# Nanobody variants against a DUF5629 protein

The target was a DUF5629 domain-containing protein from Gammaproteobacteria. Its site combined several strands, a loop tryptophan and a stretch of small residues leading into an acidic tail.

Target sequence: MSSETPLLIDELETADMLIIDDLHAWQFALNEALLDDADAAAEANQPFASEDILLTIDLVDGRTRRQWQFSYNQIMEAQRQPDGESWLLEGPHRLRCLSAIGGEDEDE

Starting nanobody: QLQLVESGGGLVQPGGSLRLSCEASGFIASIDLTGWYRQAPGKQRELVAFIRSGGGAYYADSVKGRFTISRDNAKNTVYLQMNSLRPEDTAIYYCAARVTPRGYTNNYWGKGTPVTVSS

Co-folded model of the target and the binder:
Amino acid sequence: MSSETPLLIDELETADMLIIDDLHAWQFALNEALLDDADAAAEANQPFASEDILLTIDLVDGRTRRQWQFSYNQIMEAQRQPDGESWLLEGPHRLRCLSAIGGEDEDE
Amino acid sequence: QLQLVESGGGLVQPGGSLRLSCEASGFIASIDLTGWYRQAPGKQRELVAFIRSGGGAYYADSVKGRFTISRDNAKNTVYLQMNSLRPEDTAIYYCAARVTPRGYTNNYWGKGTPVTVSS
Repeated sequence: MSSETPLLIDELETADMLIIDDLHAWQFALNEALLDDADAAAEANQPFASEDILLTIDLVDGRTRRQWQFSYNQIMEAQRQPDGESWLLEGPHRLRCLSAIGGEDEDE
Repeated sequence: QLQLVESGGGLVQPGGSLRLSCEASGFIASIDLTGWYRQAPGKQRELVAFIRSGGGAYYADSVKGRFTISRDNAKNTVYLQMNSLRPEDTAIYYCAARVTPRGYTNNYWGKGTPVTVSS
């Protein structure tokens, strides 16, 4: 049904690695307290919005250090691109989420 | 602190194979991802493959079907088996490990091991 529409925030919660503007970003962090607040609002059937930073992406590539930060609202406003893999964010920035596929070690 | 030591690089002819090793030591319990990057002269460092501590792997499109990432938990070692090597695989290959996937994260890098594929 239409309730299965993918959202960037859902992909971020399961992502292992990110590509931002064609750069591989090894490190990123989600603001877990903010996610908890959003989940609580959803459980109460209440709208939720925030300008607090949800996603911080860090990149160290040799001597280069770069950082990107996106608010909850920016993440929720991201537009899925026609390739079905990438998202357009304010800035503009293009973001892809990468996840490992296949075998799992139980209880590791 | 976490330390990563790569080995197994070298010179090989096109179509050949190499197996890279990345041995982790120190504070290894918090590693959630281990991976291989490579950097050719004049290019940006690119992801080759990564493997979760819990299993599962990702491969860049350029190496799918030719490279295999695996791990030996008893040795705290991650391997990259590189088959059907091509000149464009020539690069310095770096092992990297990530700890603590959400909240606070740190990356650790090895010094790199050079791979040259040429006639």

Nothing was measured; all structures and effects on binding were computed predictions. Numbering ran sequentially along each chain, without an antibody scheme.

In the starting model, binder L33, Y37, A96, R98 and N107 surrounded target W26. Binder R52 formed a salt bridge with target D16, and binder F50 lay across target D16, M17 and L98 to A100. Each variant was built on and compared with the incumbent, the best design so far.

## CDR2 and the flanking contacts

For G54→N/A57→T/N107→I, the model expected binding to rise. Binder G54 had only grazed target G103, whereas N54 lay against target E104 and made a backbone-to-backbone hydrogen bond with it. Binder T57 kept the main-chain bond to target I101, and I107 replaced a polar amide with hydrocarbon against target W26. Either the added bond or the more hydrophobic contact could have helped. All three mutations were carried forward.

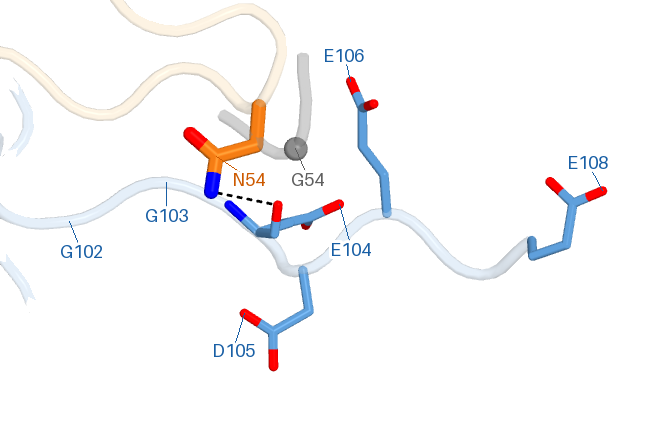
Binder G54→N near target G102 to E106, with the old residue gray, the new one orange and target residues blue. Only one of the repeated predictions is pictured each time, with dashes for its possible hydrogen bonds; the discussion ignores those that don't recur across predictions.

The predicted verdict on L33→M/S53→Y/T57→L was detrimental. Binder M33 still met target W26, and L57 kept the backbone bond to target I101. Binder Y53, at a position with no stable contact before, only brushed target E106. Elsewhere, binder F50 lost target L98 while binder L47 regained target M17. These changes singled out no cause, and the incumbent stayed.

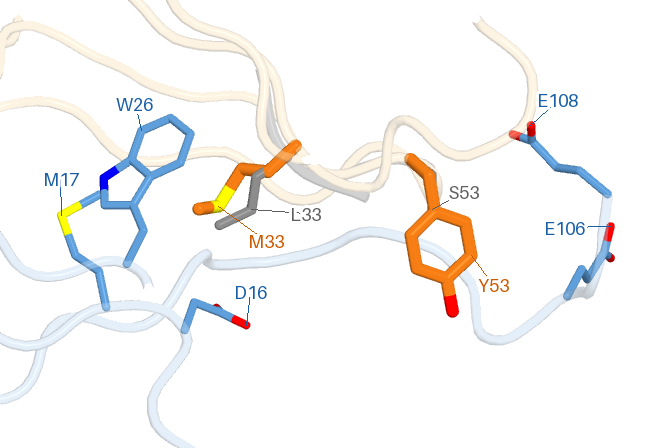
Binder L33→M and S53→Y with target D16, M17, W26 and E106.

S53→T/G56→R was computed to be strongly unfavorable for binding, and the variant could not be placed reliably on the target. Binder S53 had made no lasting contact, but G56 had skimmed target A100 to G103. Glycine allows close approach and unusual backbone angles, so arginine plausibly crowded the target or distorted CDR2.

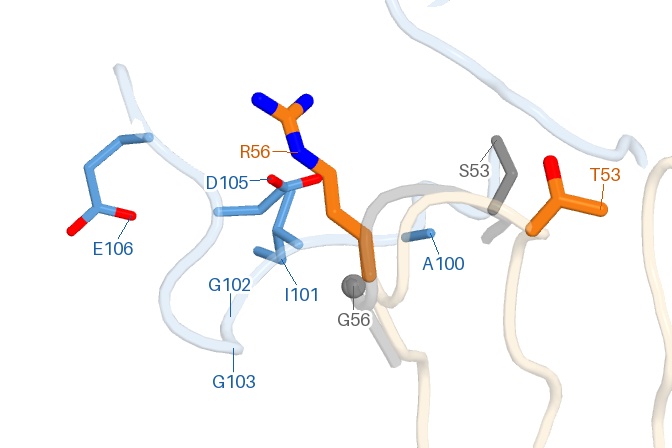
Binder G56→R and S53→T with target A100 to G103.

With N54→Y/T105→Q in the sequence, predicted affinity was lower. Binder Y54 lost the backbone bond to target E104 and hardly reached that residue, while Q105 still rested on target Q27. The pose shifted, removing packing between binder Y37, F50 and R52 and target H24, L98 and D16, respectively. The missing bond was a plausible cause, though either mutation could have moved the binder.

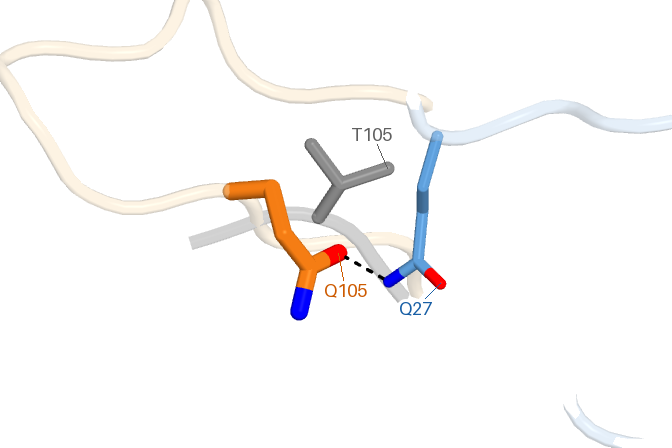
Binder T105→Q beside target Q27.

For G55→Y/A97→M, binding was expected to hold about steady. Binder Y55 leaned on target E104, where glycine had only brushed target G103, and binder position 97 remained at the fringe of target W26. Extra contact with an acidic, probably mobile tail seemed to be worth little. Neither mutation was kept.

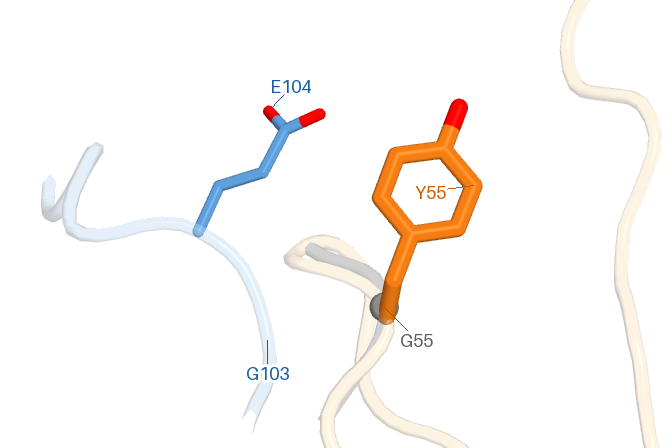
Binder G55→Y with target G103 and E104.

The model judged G56→Y/Y58→L severely detrimental and gave no dependable complex. Binder Y58 had rested on target L98, a contact that leucine might have weakened. However, this variant shared a bulky replacement of binder G56 with the earlier one that could not be placed, suggesting little room beside target A100 to G103. Neither variant changed that glycine alone.

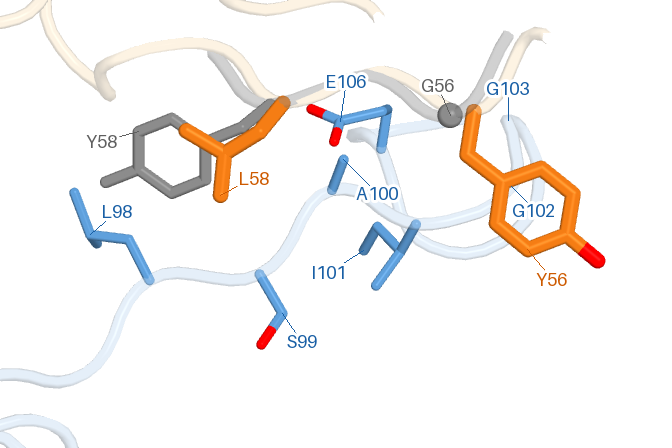
Binder G56→Y and Y58→L with target L98 to G103.

## CDR3 at target W26 and Q27

Y104→E/N106→Y was predicted to be favorable for binding. Binder position 104 had no stable target contact before or after, and binder position 106 went from none to a glancing touch on target Q27. The contacts did not explain the gain; an effect on CDR3 conformation was one possibility. Both mutations entered the incumbent.

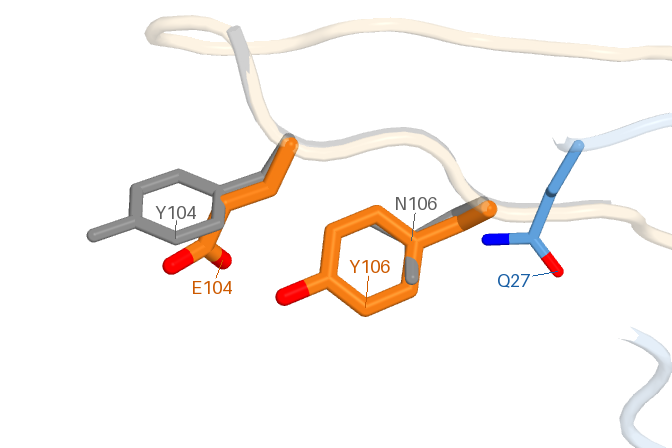
Binder N106→Y and Y104→E with target Q27.

Once A29→S/A96→I was in place, modelled affinity was much higher. Binder position 29 stayed off the target, while I96 met target W26 with a larger, branched side chain. Binder L47 and F50 now also closed on that tryptophan, giving up target H24 and M17, respectively. A snugger hydrophobic pocket around the indole was the likely explanation, though a contribution from binder S29 was not excluded. Both mutations were carried forward.

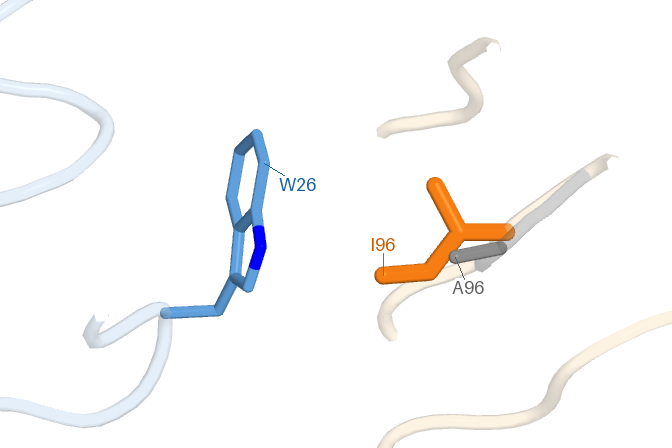
Binder A96→I beside target W26.

## Around target D16 and the adjoining strands

For L33→Y/T57→L, the model expected binding to fall sharply. Binder Y33 kept leucine's contacts with target D16 and W26 and added a hydrogen bond to the aspartate, while binder L57 preserved the backbone bond to target I101. The contacts gave no clear reason for the loss. The ring may have fitted poorly, but T57→L had also appeared in an earlier losing variant.

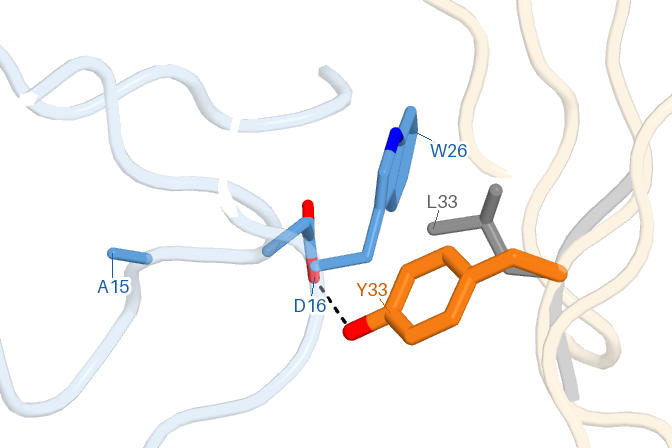
Binder L33→Y with target A15, D16 and W26.

The computed verdict on L33→I/R52→N was essentially inconsequential. Binder I33 covered target D16 and W26 as leucine had. Binder N52 gave up arginine's salt bridge with target D16, its packing and its bond to the target A100 backbone, but hydrogen-bonded to the aspartate. A neutral polar partner apparently sufficed in this setting. The incumbent was retained.

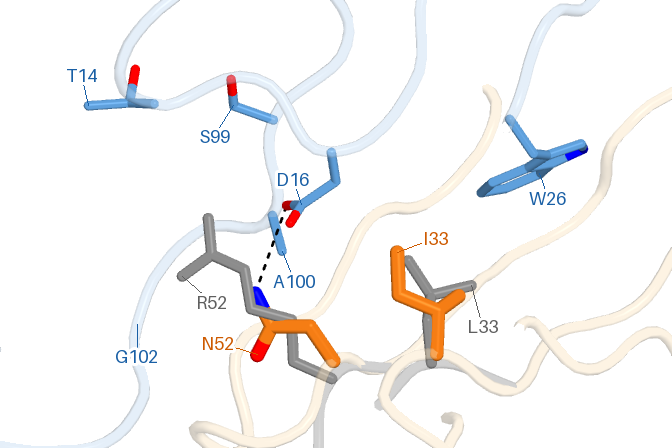
Binder R52→N and L33→I with target D16, W26 and A100.

G55→A/R98→G was unfavorable for predicted binding. Binder A55 grazed target G103 just as glycine had. Binder R98 had lain against target W26 and bonded to the backbones of target D16 and W26, and G98 did none of this. Binder R52 also lost its bond to target A100, and binder D61 came near the like-charged target E85. Removing the arginine that tied two parts of the site together was the likelier cause.

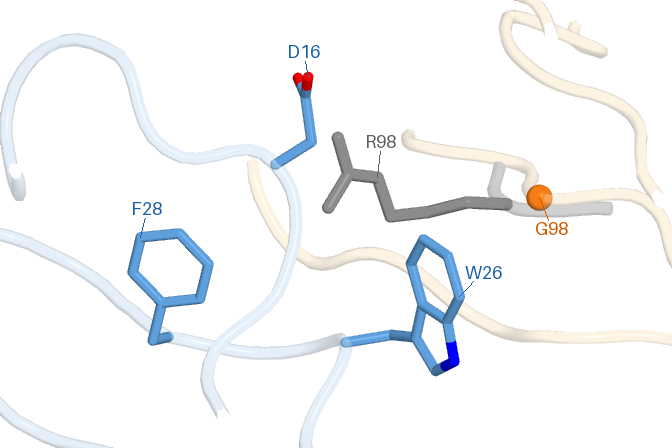
Binder R98→G with target D16, W26 and F28.

With L33→Y/Y58→M, expected affinity was much lower. This time binder Y33 touched target W26 but lost target D16, and binder position 58 moved from target L98 to S99. Binder L47 came off the tryptophan, and binder R52 lost its bond to target A100. Both Y33 variants had now fared very poorly, suggesting that the pocket rim suited an aliphatic residue better, although each carried another mutation.

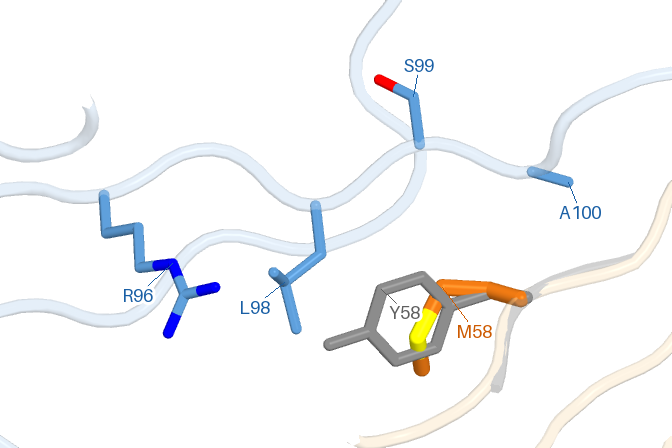
Binder Y58→M with target R96 and L98 to A100.

## The tryptophan pocket and surrounding loops

For R52→A/R98→Y/I107→V, binding was predicted to drop steeply, and no trustworthy pose emerged. In the incumbent, both binder arginines had made polar contacts with target D16, while binder I107 had covered target W26 and Q27. Stripping those polar groups while trimming the pocket wall probably removed too much support, but the effects could not be separated.

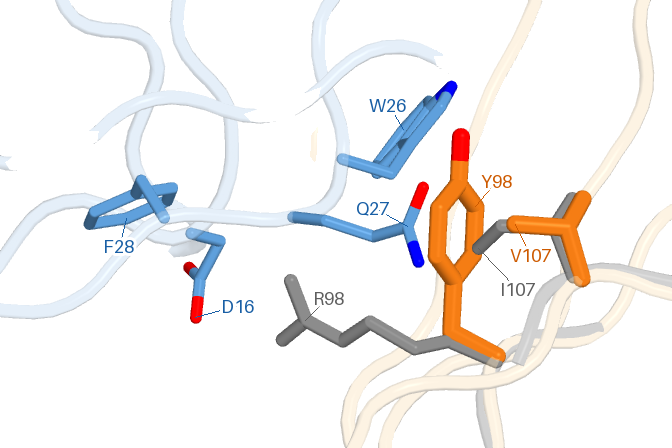
Binder R98→Y and I107→V, overlaid on the incumbent's pose, with target D16, W26, Q27 and F28.

The model rated R52→T/I96→A highly detrimental. Binder T52 scarcely reached target D16 and A100, lacking the hydrogen bond that asparagine had supplied. Binder A96 still touched target W26, but binder L47 and F50 left it for target H24 and M17, and binder Y37 lost its bond to target H24. This reversed the repacking seen with A96→I, supporting the idea that isoleucine organized the pocket, though both mutations may have cost something.

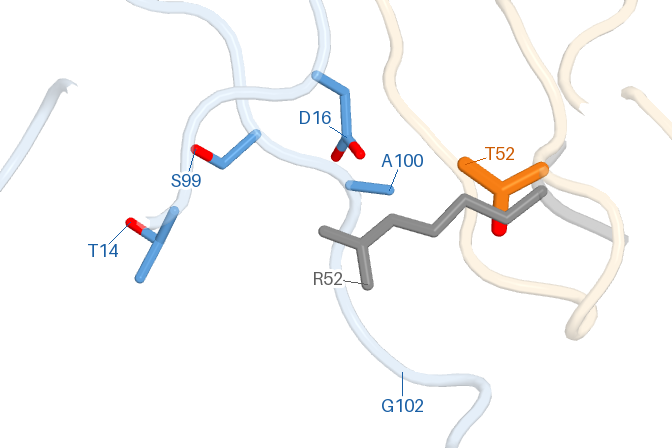
Binder R52→T with target T14, D16, S99 and A100.

G55→K/I96→Y was modelled as unfavorable for binding. Binder K55 only brushed target G103 and E104, forming no salt bridge, and binder Y96 remained against target W26. The contacts left the decline unexplained. Since binder position 55 had tolerated tyrosine, a poorer fit of the flat ring in isoleucine's space seemed more likely.

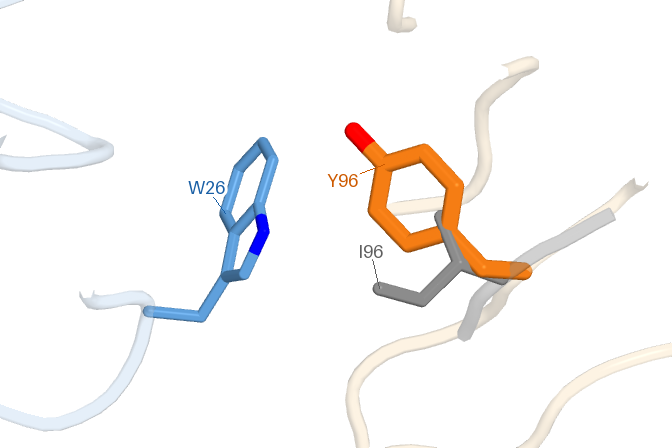
Binder I96→Y beside target W26.

After R102→L/T105→I, computed affinity was about unchanged. Binder position 102 made no stable contact in either form. Binder I105 kept threonine's packing and backbone hydrogen bond with target Q27, so the hydroxyl appeared dispensable. The incumbent stayed.

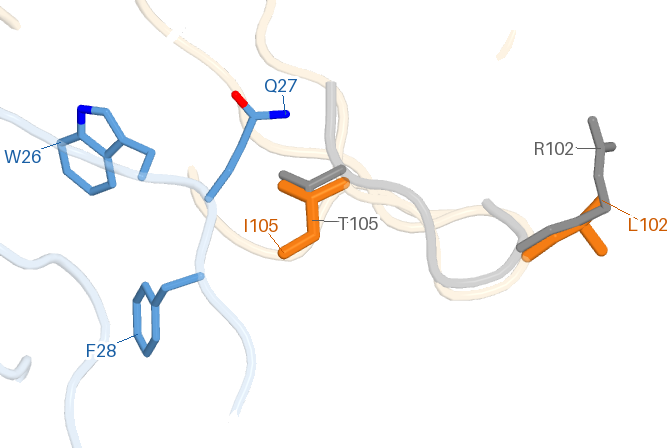
Binder T105→I and R102→L with target W26, Q27 and F28.

For N54→G/I107→A, the model expected a large fall in binding. Binder G54 lost the backbone bond to target E104. Binder A107 lost target Q27 and only grazed target W26, from which binder L47 and F50 also withdrew. Alanine was probably too short to close the pocket, but the grip on the tail had loosened at the same time.

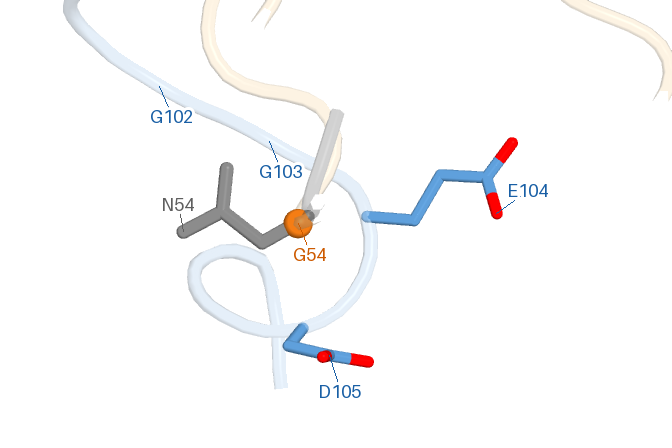
Binder N54→G with target G102 to D105.

## The interface as a whole

The best design was the incumbent established by A29→S/A96→I, which also carried G54→N/A57→T/N107→I and Y104→E/N106→Y. Its predicted binding was far better than that of the start, and its interface was modelled with confidence.

Final nanobody: QLQLVESGGGLVQPGGSLRLSCEASGFISSIDLTGWYRQAPGKQRELVAFIRSNGGTYYADSVKGRFTISRDNAKNTVYLQMNSLRPEDTAIYYCIARVTPRGETYIYWGKGTPVTVSS

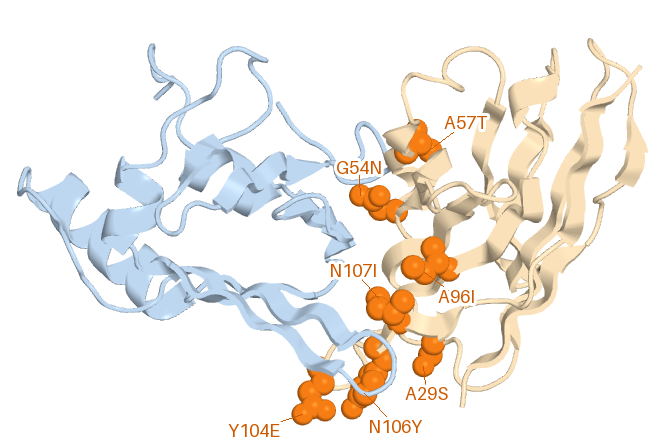
The final complex, with the target pale blue, the binder pale orange and side chains that differ from the start as orange spheres.

The predictions favored, above all, a close-fitting hydrophobic pocket for target W26. The binder built it from isoleucines at 96 and 107, leucine or isoleucine at 33, and framework Y37, L47 and F50. Beside it, they favored binder R98 bonding to the target backbone and a residue at binder 52, arginine or asparagine, able to bond to target D16. Main-chain bonds from binder N54, T57 and position 105 held target E104, I101 and Q27, respectively, with binder G56 allowing close approach and binder Y58 covering target L98.

On the evidence of combined mutations, the predictions argued against bulk at binder 56, tyrosine at 33, 54 or 96, alanine at 96 or 107, and loss of the polar contacts at 52 or 98. An added contact was not enough in itself: the favored designs kept the tryptophan snugly enclosed and CDR2 paired with the target backbone.